A tyrosine set in a loop between two helices marks this site on the target, a DUF982 domain-containing protein from Phyllobacteriaceae. The binder was a minibinder of 93 residues. All structures were modelled, and the effect of each change on binding was judged by computation rather than measured.

Target sequence: MNDRMFDSPVFVKSGDSLIQEIACLEDALEFLYAWPKNRRGTIFETALRACQRAFDGGYPLTAARDAFSGFARSVKILEDVSMPLPWMTGKGGRGGGLTV

Starting binder: PSFEEVARWVKEEFKKVGKKRVNKDELKSIKVSVIKRLLGINEVPETMDLIIDITVEVIQDRVGEVPENGEIKAEKAEEELIEFFEEFLAMFQ

Co-folded model of the target and the binder:
């Protein structure tokens, strides 16, 4: 059971045109720890620290998610969620409420 | 706005403080003032404020000369904050 699930996953580019789903604090921390040390700026350090504190229970999960998303945007790997999540419903990528 | 304009705004805010050393609260206030101007907002949302708190801590650590009283050299803090906004603005290009 994962108590540190984001309200919605963050999707990031993973080399070779792949998309990686970051669904929880553990996913975010694993991704951040793997980020090259010579490419860690102030926005990276902010995201890492926010996720670490949220993991320890001392920082809101929503703020940590937003900090991680900000990092992903700053290094140009953030994806808008247009993955075919509707494949899970069998509706062919269209749910009546997608416009909401 | 251009990076050069935002860098000028940061320098203006440090000049208004007019101290050779700044504490964490002063640095946060400077960053918040520049962010409000940059985004055209009057209030910083709660989630953004929480993230700003951590960014200020990161900047203090990167300056690396924090004595026991929690004050850092304003000149160094200014340099780090300008570099932060360079990163921040680049994400929109």
């Amino acid at each position: 059971m994962n108590d540190r699930m984001f309200d919605s996953p963050v999707f990031v580019k993973s080399g070779d045109s792949l998309i990686q789903e970051i669904a929880c604090l553990e996913d975010a921390l694993e991704f951040l720890y793997a980020w090259p040390k010579n490419r860690r700026g102030t926005i990276f350090e902010t995201a890492l620290r926010a996720c670490q504190r949220a993991f320890d229970g001392g920082y809101p999960l929503t703020a940590a998610r937003d900090a991680f998303s900000g990092f992903a945007r700053s290094v140009k790997i953030l994806e808008d969620v247009s993955m075919p999540l509707p494949w899970m419903t069998g509706k062919g990528g269209r749910g009546g409420g997608l416009t909401v | 706005p251009s990076f050069e304009e935002v860098a000028r705004w940061v320098k203006e805010e440090f000049k208004k403080v007019g101290k050779k050393r700044v504490n964490k609260d002063e640095l946060k206030s400077i960053k918040v003032s520049v962010i409000k101007r940059l985004l055209g907002i009057n209030e910083v949302p709660e989630t953004m404020d929480l993230i700003i708190d951590i960014t200020v801590e990161v900047i203090q650590d990167r300056v690396g000369e924090v004595p026991e009283n929690g004050e850092i050299k304003a000149e160094k803090a200014e340099e780090e904050l300008i570099e932060f906004f360079e990163e921040f603005l680049a994400m929109f290009q």

Below, a letter with a number, such as that tyrosine, Y59, always denotes a target residue, while binder residues go by position. The binder's third helix initially lay along T42, T46, R49, Y59 and A67, and its fourth reached I43, S74 and K76.

The binder with L to V at position 50 and E to V at position 87 was predicted to bind less avidly than the starting design. The shorter valine at 50 kept a backbone hydrogen bond to Y59 but no longer reached P60 or A63. Valine at 87 still touched I43 but could not replace glutamate's hydrogen bonds to the backbone of T42 and I43.

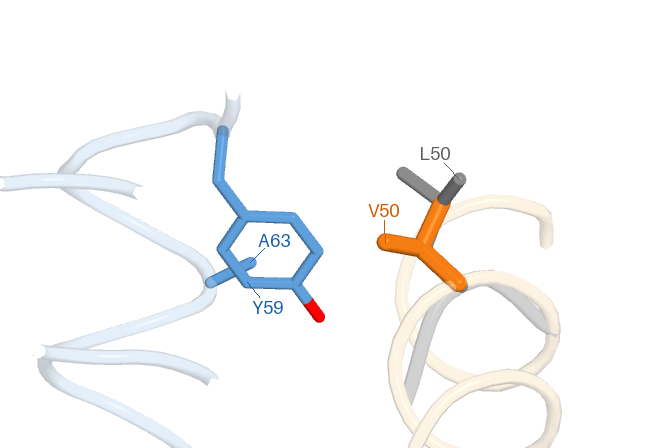
L to V at position 50 beside Y59 and A63, with the old side chain gray, the new one orange and target residues blue. Dashes in these pictures mark polar contacts in a single prediction; only those that persist from model to model count as bonds in the text.

With L to I at position 50, D to F at 61 and E to D at 87, predicted binding went down. Isoleucine kept leucine's packing but lost the hydrogen bond to Y59, and phenylalanine gave up a salt bridge to R49. Aspartate, one carbon shorter than glutamate, apparently could not reach the backbone of T42 and I43.

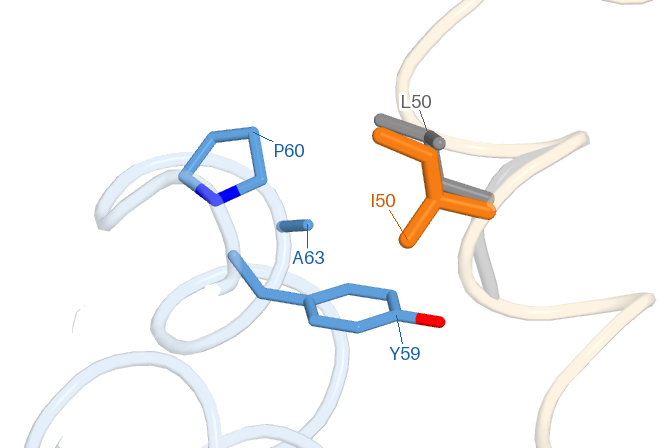
L to I at position 50, with Y59, P60 and A63.

A variant with L to F at position 50, I to E at 51 and D to A at 61 was modelled as a much weaker binder. Phenylalanine packed only on Y59. Glutamate lost isoleucine's hydrogen bond to Y59 and its packing on D66 and A67, perhaps repelled by D66. Positions 57 and 61 both lost their salt bridges to R49.

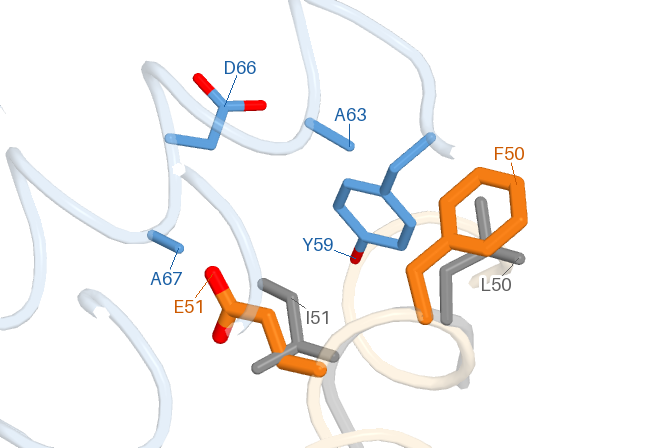
I to E at position 51 and L to F at 50, with Y59, A63, D66 and A67.

The computed outcome of L to I at position 50, R to H at 62 and E to D at 87 was a loss. Isoleucine and aspartate again lacked the hydrogen bonds of the residues they replaced, while histidine bonded to E45 instead of T42.

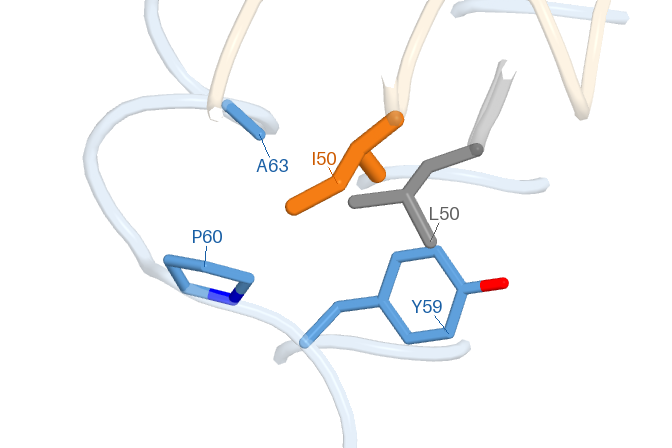
L to I at position 50, beside Y59, P60 and A63.

When E to Y at position 57, V to Y at 58 and E to I at 87 were applied, binding was expected to weaken sharply. No reliable complex emerged, leaving the new contacts unknown. The changes removed the acid that paired with R49 and R53 and the one that bonded to T42 and I43, and may have crowded valine's place against T42 and E45.

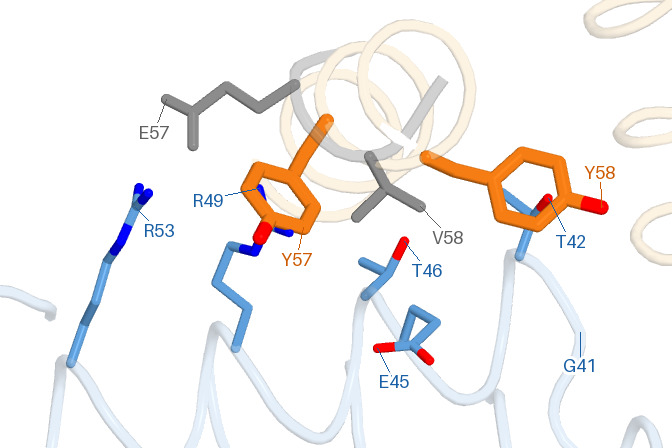
V to Y at position 58 and E to Y at 57, overlaid on the earlier pose near T42, E45, R49 and R53.

The binder with I to R at position 51 and F to Y at 88 was predicted to bind less avidly than the starting design, still the best so far. Arginine bonded to the backbone of D66 and packed on A67, but the bond to Y59 disappeared. Either ring at 88 only grazed I43, making position 51 the likelier cause.

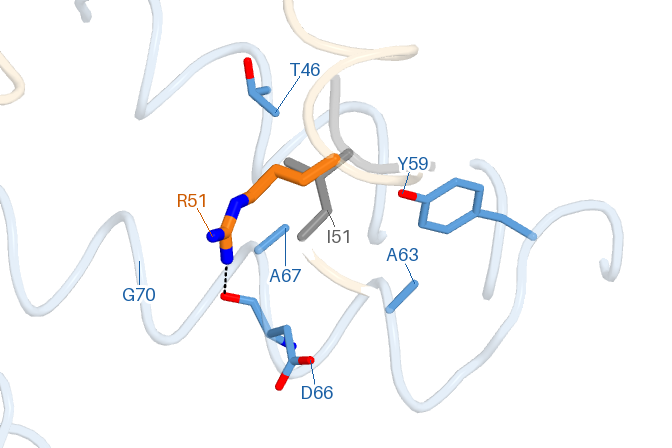
I to R at position 51, among Y59, A63, D66 and A67.

With L to R at position 50 and F to E at 92, modelled binding fell. Arginine preserved the contacts with Y59 and P60 but not A63, and the binder's last residue lost its hydrogen bond to K76. Position 92 had no lasting target contact in either form, so any effect there was probably indirect.

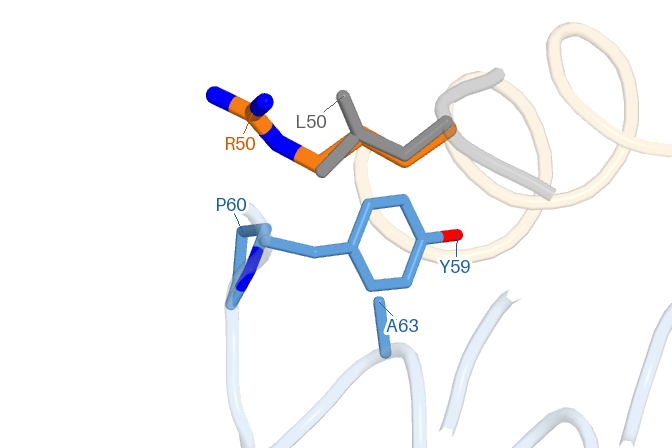
L to R at position 50, with Y59, P60 and A63.

The variant carrying E to K at position 57, R to M at 62 and Q to M at 93 was a far weaker binder by prediction. Its placement on the target was uncertain. Lysine would have put a positive charge opposite R49 and R53, and methionine at 62 could not reproduce arginine's hydrogen bond to T42.

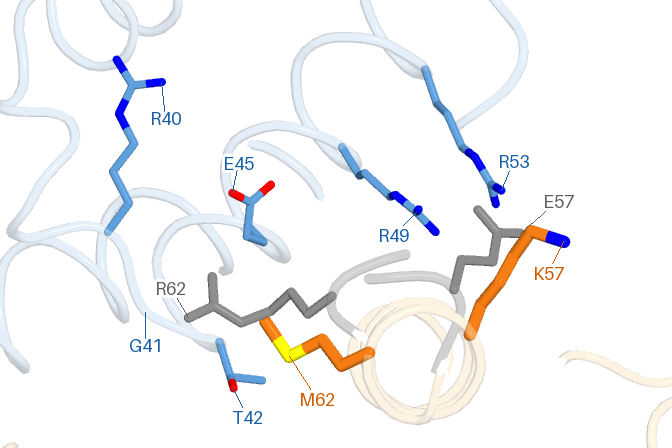
R to M at position 62 and E to K at 57, with T42, E45, R49 and R53.

The predicted outcome of I to V at position 54 and V to A at 63 was an improvement. Valine retained packing on T46, R49 and Y59 while giving up A50, and position 63 made no consistent contact before or after. Binder positions 31, 35 and 48 now engaged V100, the target's last residue. A smaller side chain at 54 may have let the helix settle better, but neither change was tested alone. Both were carried forward.

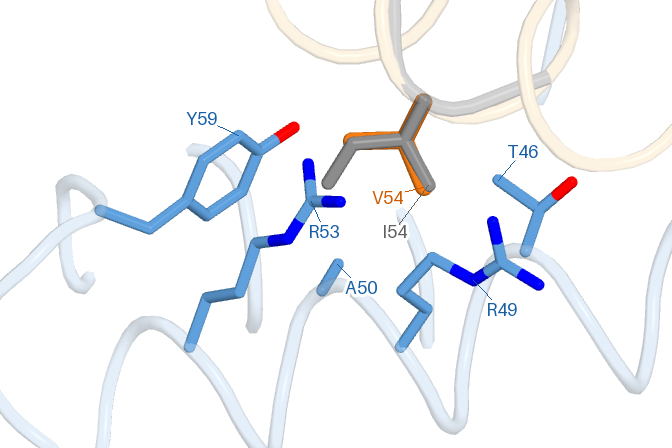
I to V at position 54, among T46, R49, A50 and Y59.

When L to A at position 39, I to F at 52 and Q to I at 93 were applied to this design, predicted binding weakened greatly. Isoleucine at 52 had packed on V100, whereas the bulkier ring only brushed it, and positions 31, 35 and 48 lost V100 too. Positions 39 and 93 had scarcely touched the target.

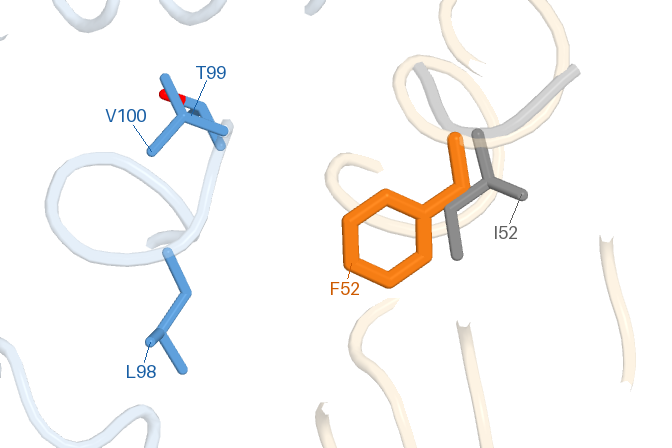
I to F at position 52, near L98, T99 and V100.

The binder with L to M at position 50, R to L at 62 and F to Y at 84 was expected to bind less avidly than the best design so far. Methionine missed A63, and leucine lost arginine's packing on G41 and its hydrogen bond to T42. Tyrosine kept T42 and I43, but several contacts with V100, including its own, vanished.

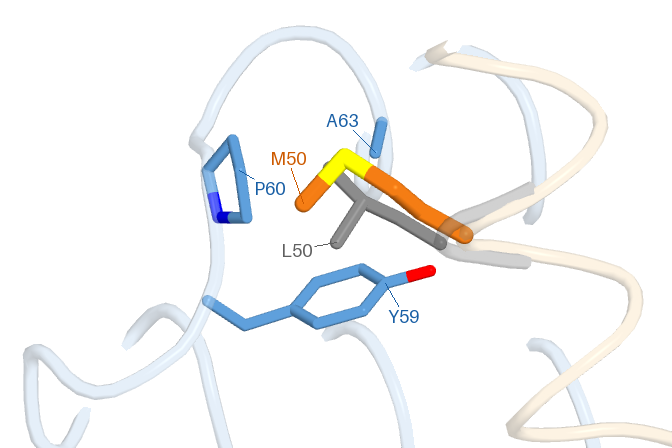
L to M at position 50, with Y59, P60 and A63.

With E to N at position 57 and V to P at 58, computed binding dropped steeply, and no dependable pose was found. Asparagine lacked the charge to pair with R49 and R53. Proline, which cannot donate a backbone hydrogen bond, probably disturbed the helix where valine had packed on T42, E45 and R49.

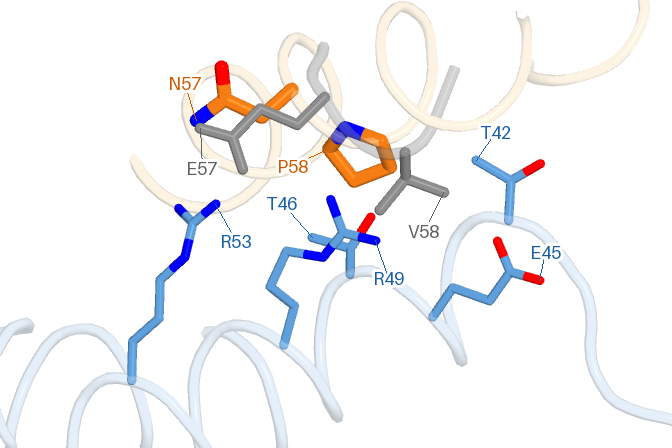
V to P at position 58 and E to N at 57, with T42, E45, R49 and R53.

The variant with M to T at position 48 and E to Q at 57 was modelled as weaker than the best design so far. Threonine lost methionine's packing on V100. Glutamine, shaped like glutamate but neutral, made only glancing contact with R49 and R53, suggesting that the charge itself mattered.

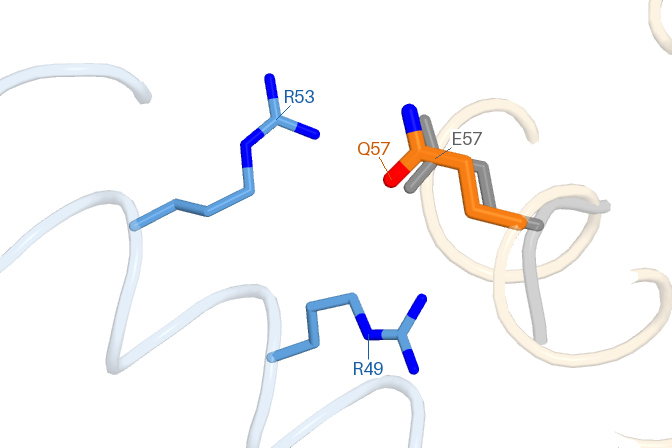
E to Q at position 57, opposite R49 and R53.

The predicted result of L to Y at position 50, I to L at 51 and V to I at 54 was a large loss. Positions 50 and 51 both lost their backbone hydrogen bonds to Y59, and leucine packed on T46 and A67 but no longer on D66. Isoleucine at 54 regained A50. As the starting design had accommodated that isoleucine, the other two changes were the likelier culprits.

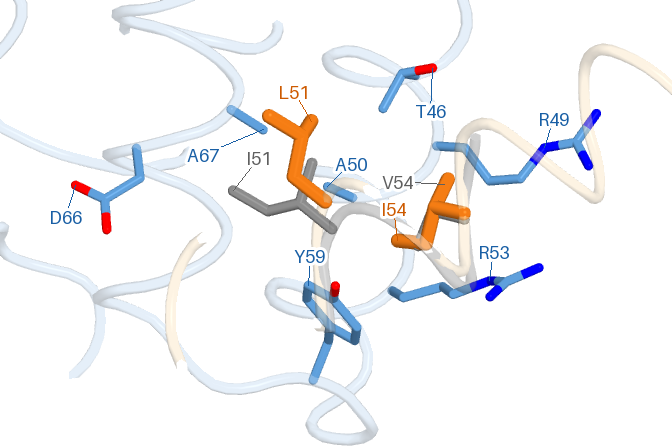
V to I at position 54 and I to L at 51, with T46, A50, Y59, D66 and A67.

When I to S at position 52 and T to S at 55 were applied, binding was predicted to persist about unchanged. Serine at 52 nearly let go of V100, and serine at 55 touched T46 without threonine's hydrogen bond. New hydrogen bonds from position 47 to D66 and from 91 to K76 may have compensated. Neither change was kept.

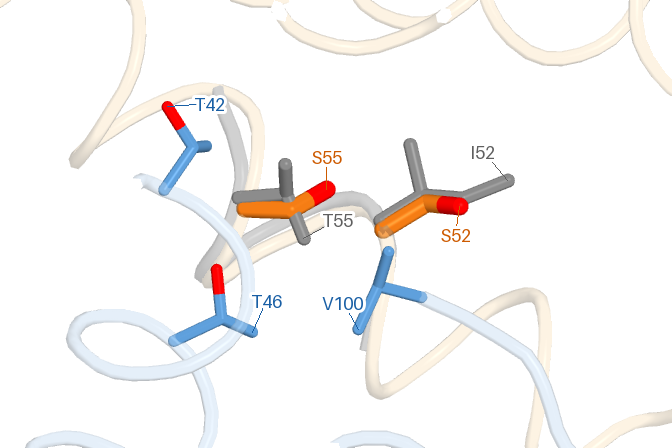
T to S at position 55 and I to S at 52, with T42, T46 and V100.

The binder with V to T at position 54 and E to Q at 87 was predicted to bind far less avidly than the best design so far. Threonine traded packing on Y59 for a hydrogen bond, bringing a hydroxyl into a tightly packed spot. Glutamine lost the bonds to the backbone of T42 and I43, whose amide groups, at the start of a helix, probably suit a negative charge. Contacts with V100 were also lost.

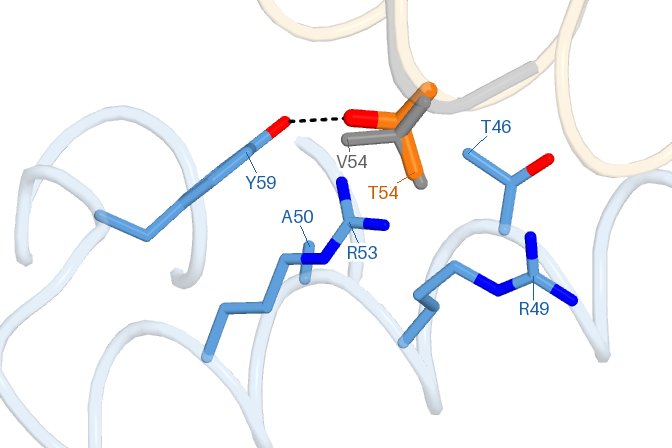
V to T at position 54, among T46, R49 and Y59.

With K to I at position 31, T to V at 47 and E to P at 68, predicted binding went up. Valine packed on A63 and D66 as threonine had, with a methyl replacing the hydroxyl. Isoleucine gave up lysine's hydrogen bond to V100, and proline, away from the target, may have stiffened a binder loop. The pose shifted: position 48 left V100 for W87 and M88, and position 45 also met M88. This nonpolar packing may explain the gain, though no single change could be credited. All three were kept.

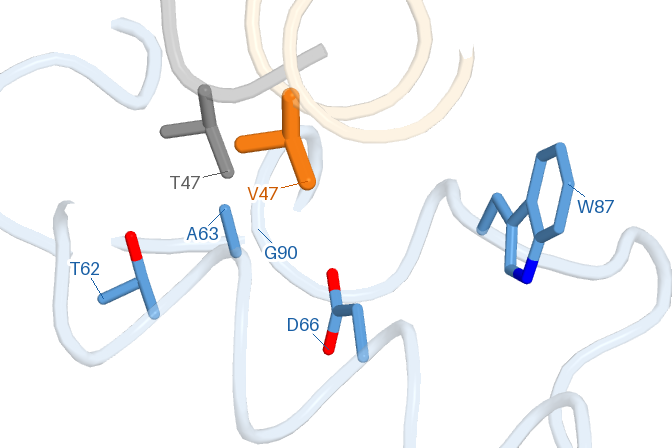
T to V at position 47, with A63, D66 and W87.

This design was the best overall, with a confidently modelled interface and far better predicted binding than the start. It carried isoleucine at 31, valine at 47 and 54, alanine at 63 and proline at 68.

Final binder: PSFEEVARWVKEEFKKVGKKRVNKDELKSIIVSVIKRLLGINEVPEVMDLIIDVTVEVIQDRAGEVPPNGEIKAEKAEEELIEFFEEFLAMFQ

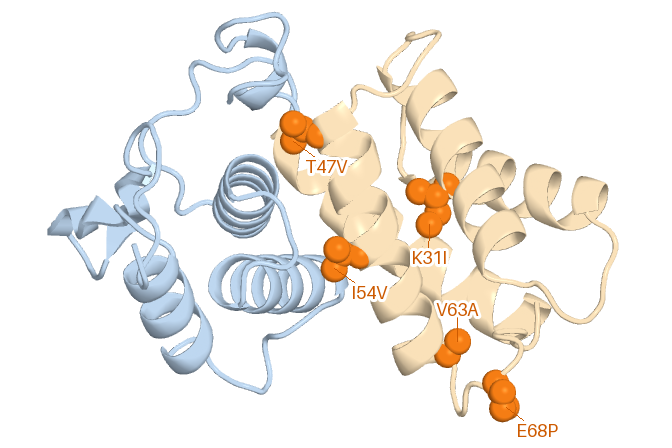
The final complex, with the target pale blue, the binder pale orange and the changed side chains as orange spheres.

Although changes were always tested in groups, the predictions favored a consistent pattern. Leucine at binder position 50 and isoleucine at 51 covered Y59, P60, A63 and A67 while holding backbone hydrogen bonds to Y59, and compact valines suited 47, 54 and 58. Glutamate at 57 and aspartate at 61 matched the positive patch of R49 and R53. Arginine at 62 engaged T42 and E45, and glutamate at 87 had the length and charge to bond to the backbone of T42 and I43. Methionines at 48 and 91 and phenylalanines at 84 and 88 gathered around W87, while contact with V100 proved dispensable. The predictions argued against removing or reversing the negative charges at 57, 61 and 87, shortening the acid at 87, placing proline or a large ring at 58, and making even conservative replacements at 50 and 51.